The binder covers a patch of strands and adjoining loops on a DUF3168 domain-containing protein from Acidipropionibacterium. This surface mixes aromatic and aliphatic side chains with acidic and other polar groups, and the binder, a miniprotein of 83 residues, lays its first and third helices across it. All structures and outcomes here are computed, so statements about binding reflect predicted interface quality, with no experiment behind them.

Target sequence: MSCDISTLLIHVLPGMVGCPVDTEIPDTRPEGRFLRIVDAGGPGIRDWVLDQVQVTWEASSTISAADADELALHVRDVFSKLSGTQQDGQWICDVTCTRPRWFPDENRIPRYAGSATILMQNI

Starting binder sequence: NLALLALALNTMMNATMGMKKILGKNPSQKEIDDLVDKVMKKIYDLFEKILKGVSEDDKKDVRKFLKEMEKIARRVLAKLQNQ

Predicted complex (target, then binder):
């Protein structure tokens, strides 16, 4: 019994995307790639045994904007591959991602953002 | 009845995973549709046996849920195309 999508993703995603993943940016920012996950709530649909959750994500890289873009495209692919899989005992029934977009910052670290809508087991 | 819906969810997701393995990479739409039709017929037949003696309201809920899960399965399997 677990429906906390942020905890699930922090556990599952690092091995799939190949970089650190967290809901918060650490005080000492990692060199290279980093993926931030933010639970955006979603419509709150809890029909029977299913839950629909929306997540936003931010893919950054200290190396270059091109590297951040490559990470963002990889993140989309990884989310898509979660569809129809069981992760930590929880079914992820479907995942739909938006196209990543340049997420303007203070021009310190290149960053792209997107969102994923996740339909998952509620029990 | 949550137990029946949980059984339907588990059955459908295990079936979807199995169909992903059978189809492999880049299946045609016809291959997807043919396999899903075959598998879903077996699942609908199974659940009609399971639903014997269950209230008509619970039968309706489970049948509706299976139809929604079939739509999800087709969407998940479609993602195998162009890989």
């Amino acid at each position: 019994m677990s429906c906390d999508i942020s905890t699930l993703l922090i556990h599952v995603l690092p091995g799939m995307v190949g970089c650190p993943v967290d809901t918060e940016i650490p005080d000492t920012r990692p060199e290279g790639r980093f993926l931030r996950i933010v639970d955006a709530g979603g419509p709150g649909i809890r029909d029977w045994v299913l839950d629909q959750v929306q997540v936003t994500w931010e893919a950054s890289s200290t190396i270059s904007a091109a590297d951040a873009d490559e990470l963002a495209l990889h993140v989309r692919d990884v989310f898509s591959k979660l569809s129809g899989t069981q992760q930590d005992g929880q079914w992820i029934c479907d995942v739909t991602c938006t196209r990543p977009r340049w997420f303007p910052d203070e021009n310190r670290i290149p960053r792209y953002a997107g969102s994923a809508t996740i339909l998952m087991q509620n029990i | 009845n949550l137990a029946l819906l949980a059984l339907a969810l588990n059955t459908m997701m295990n079936a979807t995973m199995g169909m992903k393995k059978i189809l492999g990479k880049n299946p045609s739409q016809k291959e997807i549709d043919d396999l899903v039709d075959k598998v879903m017929k077996k699942i609908y037949d199974l659940f009609e046996k399971i639903l014997k003696g269950v209230s008509e309201d619970d039968k309706k809920d489970v049948r509706k849920f299976l139809k929604e899960m079939e739509k999800i399965a087709r969407r998940v399997l479609a993602k195998l195309q162009n890989q």

## Design 1: L5→N

Q: What happens when L5→N puts a polar amide in place of a leucine in the binder's first helix?

A: Predicted affinity increases over the starting design. Like the leucine, N5 rests against target W48 and V49, and it adds a hydrogen bond to the backbone of target D47. Elsewhere, binder N14, F65 and V76 gain contacts with target W91, D47 and D94, respectively. A polar group seems to suit this spot beside the target's loop. The swap is carried forward.

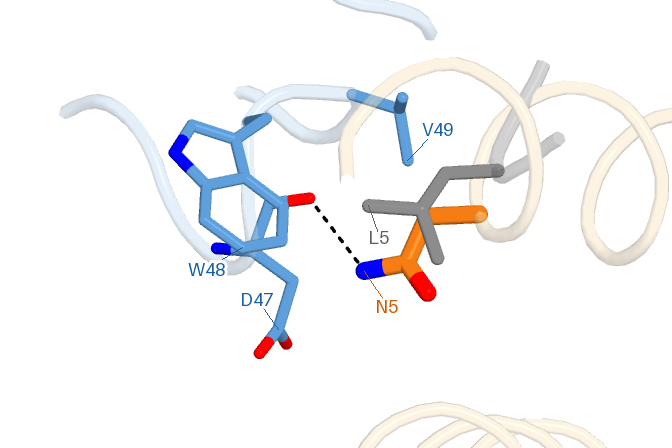
L5→N beside target D47, W48 and V49, with the old side chain in gray, the new one in orange and target residues in blue. The close-ups each come from a single predicted structure, whose polar contacts are dashed; only those that persist from model to model count as bonds in the text.

## Design 2: L9→Q

Q: One turn along the same helix, how does L9→Q compare with the best design so far?

A: Predicted affinity decreases sharply. Binder L9 nestles against target V49, L50 and Q121, a largely hydrophobic group. With glutamine the binder cannot be placed reliably, so there are no new contacts to read. Burying an amide there probably costs more than it returns, and L9 stays.

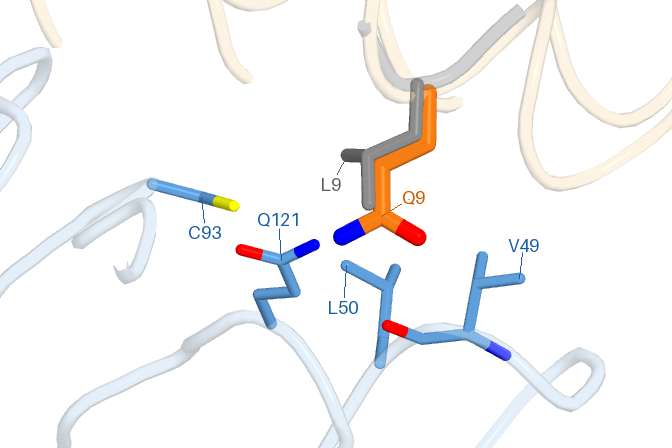
L9→Q laid onto the earlier design's pose, with target V49, L50, C93 and Q121.

## Design 3: L9→K

Q: What does a positive charge at this position, L9→K, do?

A: It brings a large decrease in predicted affinity. The binder's position is again uncertain. Lysine has a hydrocarbon stem, but taking the leucine's place against target V49 and L50 would presumably strip water from its charged tip. The swap is dropped.

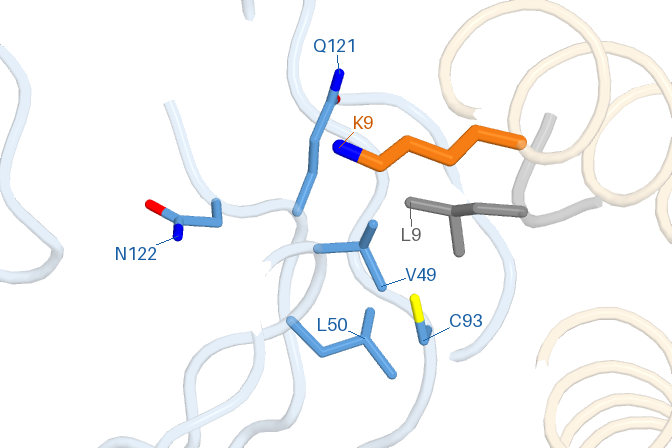
L9→K with target V49, L50, C93, Q121 and N122.

## Design 4: F65→L

Q: In the binder's third helix, what comes of trading a ring for a branched side chain with F65→L?

A: Predicted affinity decreases. Binder F65 spans target D47, V49 and L50, whereas leucine reaches only D47. Binder L9 also loses target Q121. A new salt bridge from binder K64 to target D47 and packing of binder M69 on target L50 do not make up the difference. The ring's breadth appears to matter, and F65 is retained.

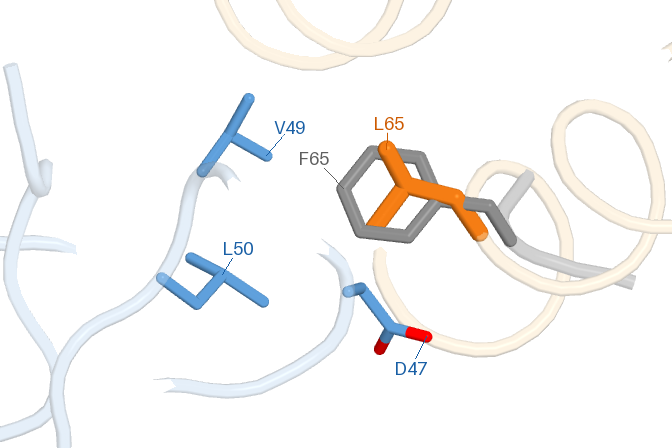
F65→L with target D47, V49 and L50.

## Design 5: K79→Q

Q: How does the binder fare when K79→Q removes a charge near the end of the third helix?

A: Its predicted affinity decreases. Binder K79 forms a salt bridge with target D94 and hydrogen bonds to target S83 and the backbone of V95. Glutamine keeps only the backbone bond. Being shorter and neutral, it is likely a poorer partner for this acidic, polar site, so the lysine remains.

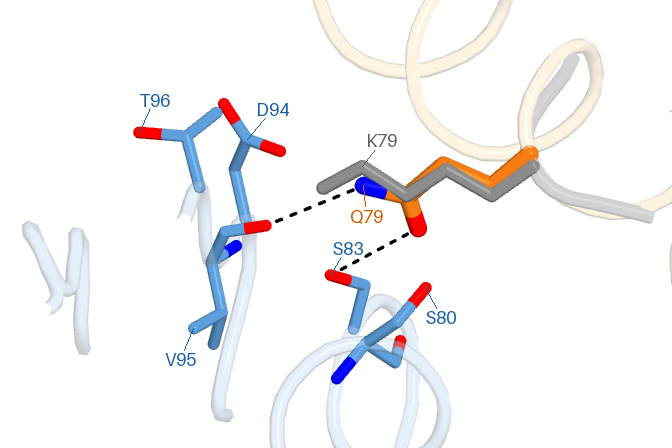
K79→Q with target S80, S83, D94, V95 and T96.

## Design 6: M69→F

Q: What is the effect of M69→F, which places an aromatic ring midway along the third helix?

A: The result is a steep decrease in predicted affinity. Binder M69 only grazes target L50, while phenylalanine presses against both L50 and C93. However, binder N5 loses its hydrogen bond to target D47, and binder I72 loses target L119. The rigid ring may gain its own contacts by pushing other parts of the interface out of place. M69 is kept.

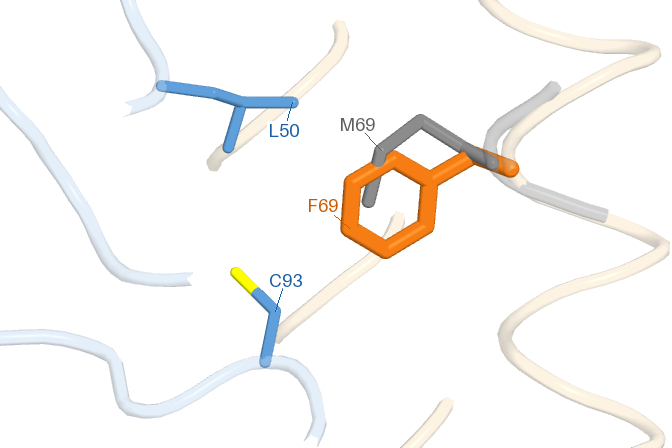
M69→F with target L50 and C93.

## Design 7: M13→L

Q: Back in the first helix, what follows from exchanging one hydrophobic residue for another with M13→L?

A: Predicted affinity decreases greatly. Binder M13 lies against target G84, W91 and C93, and the leucine version has no dependable placement on the target. One plausible reading is that slender, flexible methionine fits between these residues in a way that branched leucine cannot. The swap is discarded.

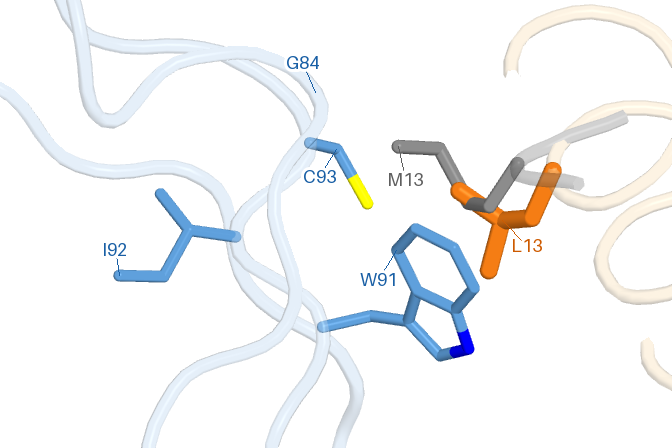
M13→L with target G84, W91, I92 and C93.

## Design 8: K79→R

Q: What happens when K79→R gives the third helix a different positively charged group?

A: There is a decrease in predicted affinity. Arginine reproduces the lysine's bonds to target S83, D94 and V95, but binder I72 loses target L119 and binder V76 loses target D94. Accommodating the larger group may shift the helix. Taken with the glutamine result, this suggests that both charge and size count, and K79 stays.

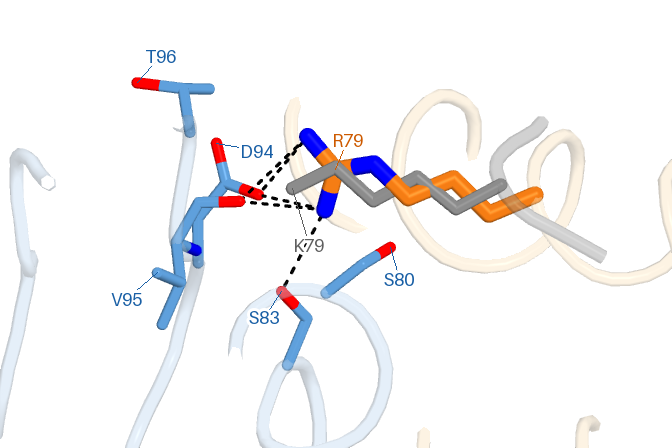
K79→R with target S80, S83, D94, V95 and T96.

## Design 9: N1→I

Q: How does N1→I, in the loop at the very start of the binder, affect the design?

A: Predicted affinity decreases. Asparagine and isoleucine both merely brush target W48, so the contacts do not explain the result. The binder keeps N1.

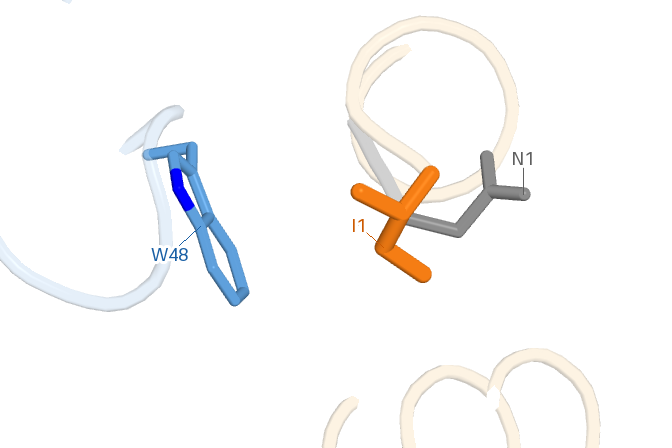
N1→I with target W48.

## Design 10: L9→N

Q: What does L9→N do, with an amide of roughly leucine's shape in the first helix?

A: Predicted affinity decreases by a wide margin. No trustworthy arrangement emerges to replace the leucine's packing against target V49, L50 and Q121. Glutamine, lysine and asparagine differ in length and charge yet fare alike, which points to a need for hydrophobic character here. L9 remains.

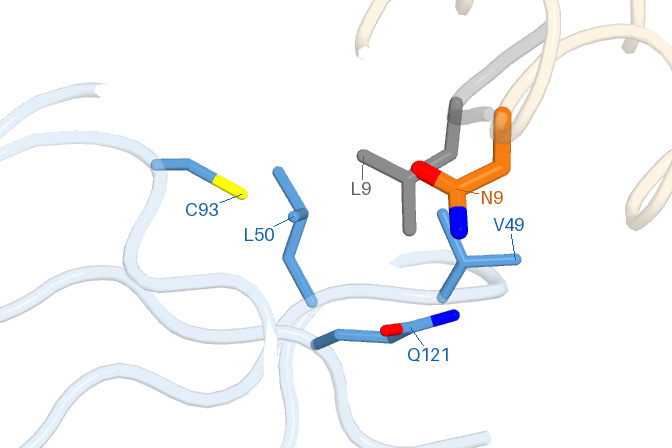
L9→N with target V49, L50, C93 and Q121.

## Design 11: E68→K

Q: What comes of reversing a charge in the third helix with E68→K?

A: Predicted affinity increases. Binder E68 makes only glancing contact with target R46, whereas K68 forms a salt bridge with target D47. The likely explanation is that an acid near the target's aspartate gives way to a complementary charge. This becomes the best design so far, carrying L5→N + E68→K.

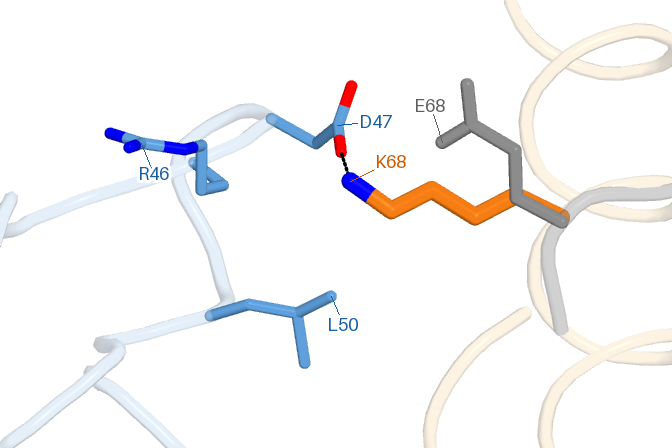
E68→K with target R46, D47 and L50.

## Design 12: L2→D

Q: How does the design respond when L2→D puts an acid at the start of the first helix?

A: It shows an increase in predicted affinity. Binder L2 leans on target W48 and I123, while D2 has no lasting target contact. Binder L9 now reaches target W91 and I123, and binder K20 gains a hydrogen bond to the backbone of target K81. In exchange, L9 leaves target L50, and target D47 loses both its hydrogen bond from binder N5 and its contact with binder F65.

The benefit may come from this resettling, or from aspartate's general tendency to stabilize the beginning of a helix. The swap joins the best design so far.

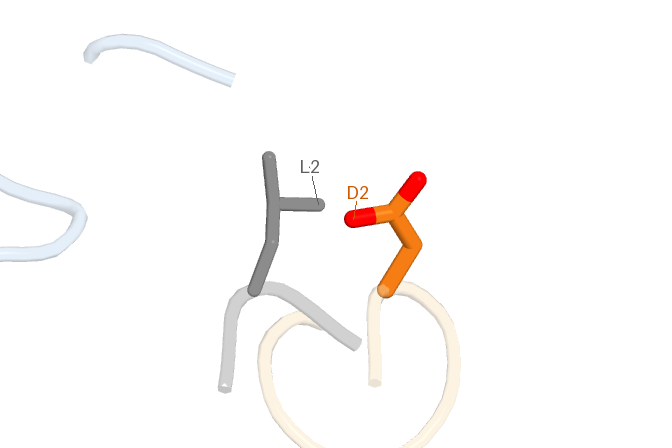
L2→D with the old binder laid onto the new pose and no target residue near enough to draw.

## Design 13: F65→V

Q: On this background, what is the effect of F65→V in the third helix?

A: Predicted affinity decreases. Binder F65 now covers target W48, V49 and L50, and valine holds only W48. Binder N5 loses target V49, and binder L9 loses target W91 and I123. New contacts from binder N10, K64 and K68 to target Q121, W48 and D47, respectively, do not compensate. As with leucine, the smaller side chain seems unable to span the patch, so F65 stays.

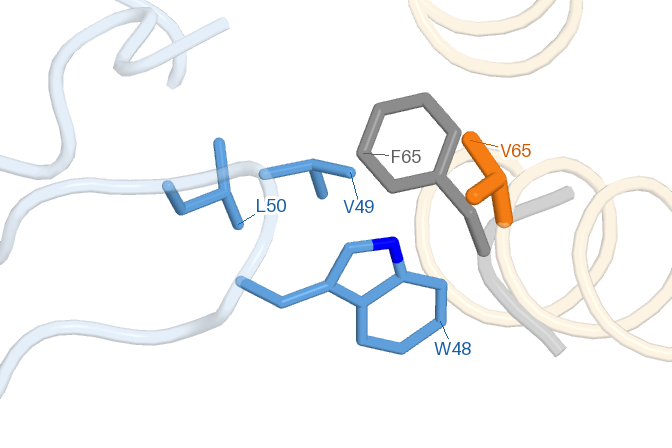
F65→V with target W48, V49 and L50.

## Design 14: N5→R

Q: What happens when N5→R brings a long, charged side chain into the first helix?

A: Predicted affinity is essentially unchanged. Arginine sits against target W48 and V49, as asparagine does. Binder A8 picks up target W48, while binder K20 loses its bond to the backbone of target K81. The position appears to accept polar residues of quite different sizes. With no clear gain, N5 is retained.

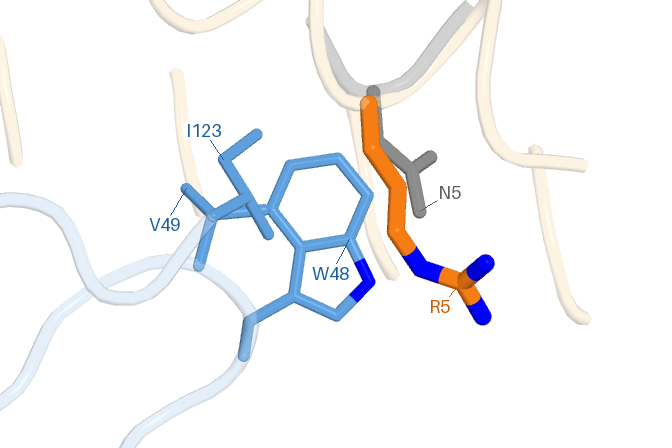
N5→R with target W48, V49 and I123.

## Design 15: K68→G

Q: How does the binder fare when K68→G removes a side chain from the third helix?

A: A large decrease in predicted affinity follows. The salt bridge to target D47 disappears, and glycine makes no stable contact in its place. Binder L9 trades target W91 and I123 for L50, binder K20 loses target K81, and binder F65 regains target D47. The missing charge pair probably contributes, as may glycine's tendency to loosen helices. K68 is kept.

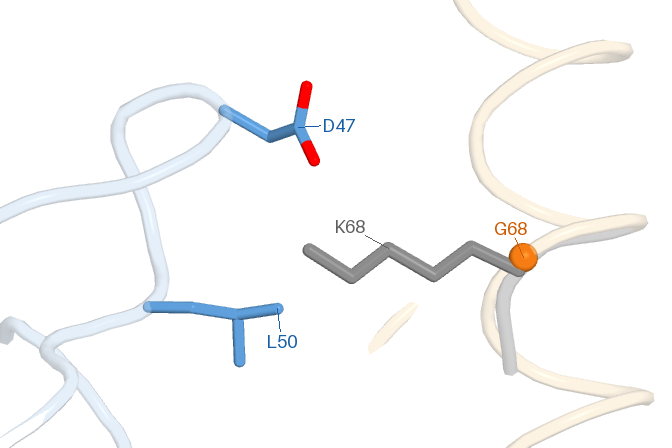
K68→G with target D47 and L50.

## Design 16: N5→M

Q: What does N5→M do, with a flexible hydrophobic side chain in the first helix?

A: Predicted affinity decreases sharply. Methionine keeps the contact with target W48 but loses V49. Binder L9 slips from target W91 and I123 to L50, and binder K20 loses its bond to target K81. Since leucine and methionine both trail asparagine while arginine matches it, polarity seems to matter more than length here. The swap is not adopted.

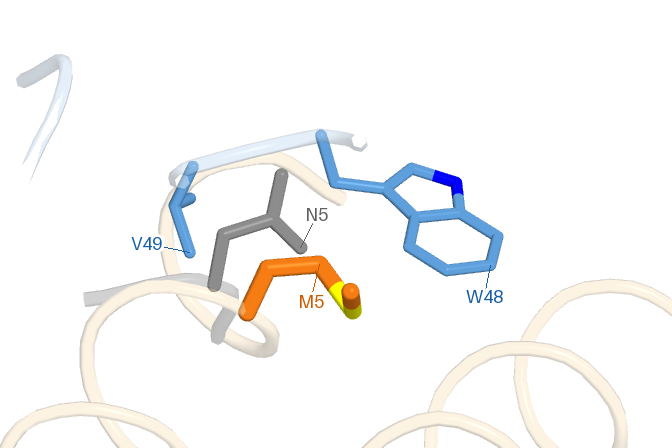
N5→M with target W48 and V49.

## The resulting binder and its interface

The best design overall carries L2→D + L5→N + E68→K. Its predicted affinity is far above that of the starting design, and its interface is modelled with confidence.

Final binder sequence: NDALNALALNTMMNATMGMKKILGKNPSQKEIDDLVDKVMKKIYDLFEKILKGVSEDDKKDVRKFLKKMEKIARRVLAKLQNQ

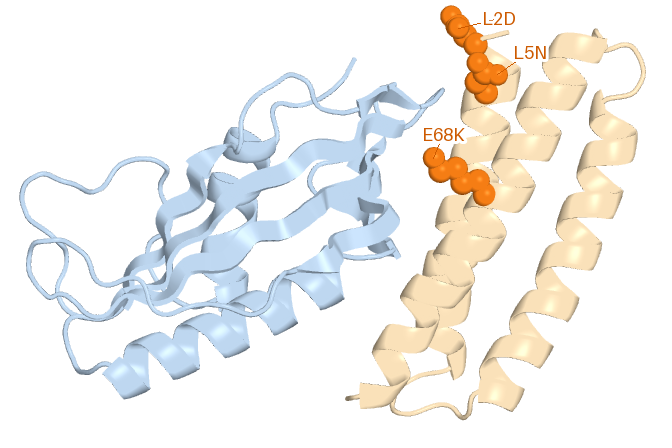
The whole final complex, with the target in pale blue, the binder in pale orange and side chains that differ from the start as orange spheres.

The predictions favor a closely fitted hydrophobic center. On the binder, that means leucine at position 9 against target V49, W91, Q121 and I123, methionine at 13 against target G84, W91 and C93, and phenylalanine at 65 across target W48, V49 and L50. Binder N10, N14 and M17 also meet target W91, and binder I72 meets target L119, although no swap tests these positions.

Around that center, the predictions favor positive charges facing the target's aspartates: lysine at binder position 68 for target D47, and lysine at 79 for target D94, which the untested binder R75 also engages. Near the binder's start, they prefer a polar residue at 5 and aspartate over leucine at 2.

The binder choices they disfavor are polar or charged residues at 9, branched leucine at 13, smaller side chains at 65, a bulky ring at 69, glutamate or glycine at 68, glutamine or arginine at 79, and hydrophobic residues at 1, 2 and 5.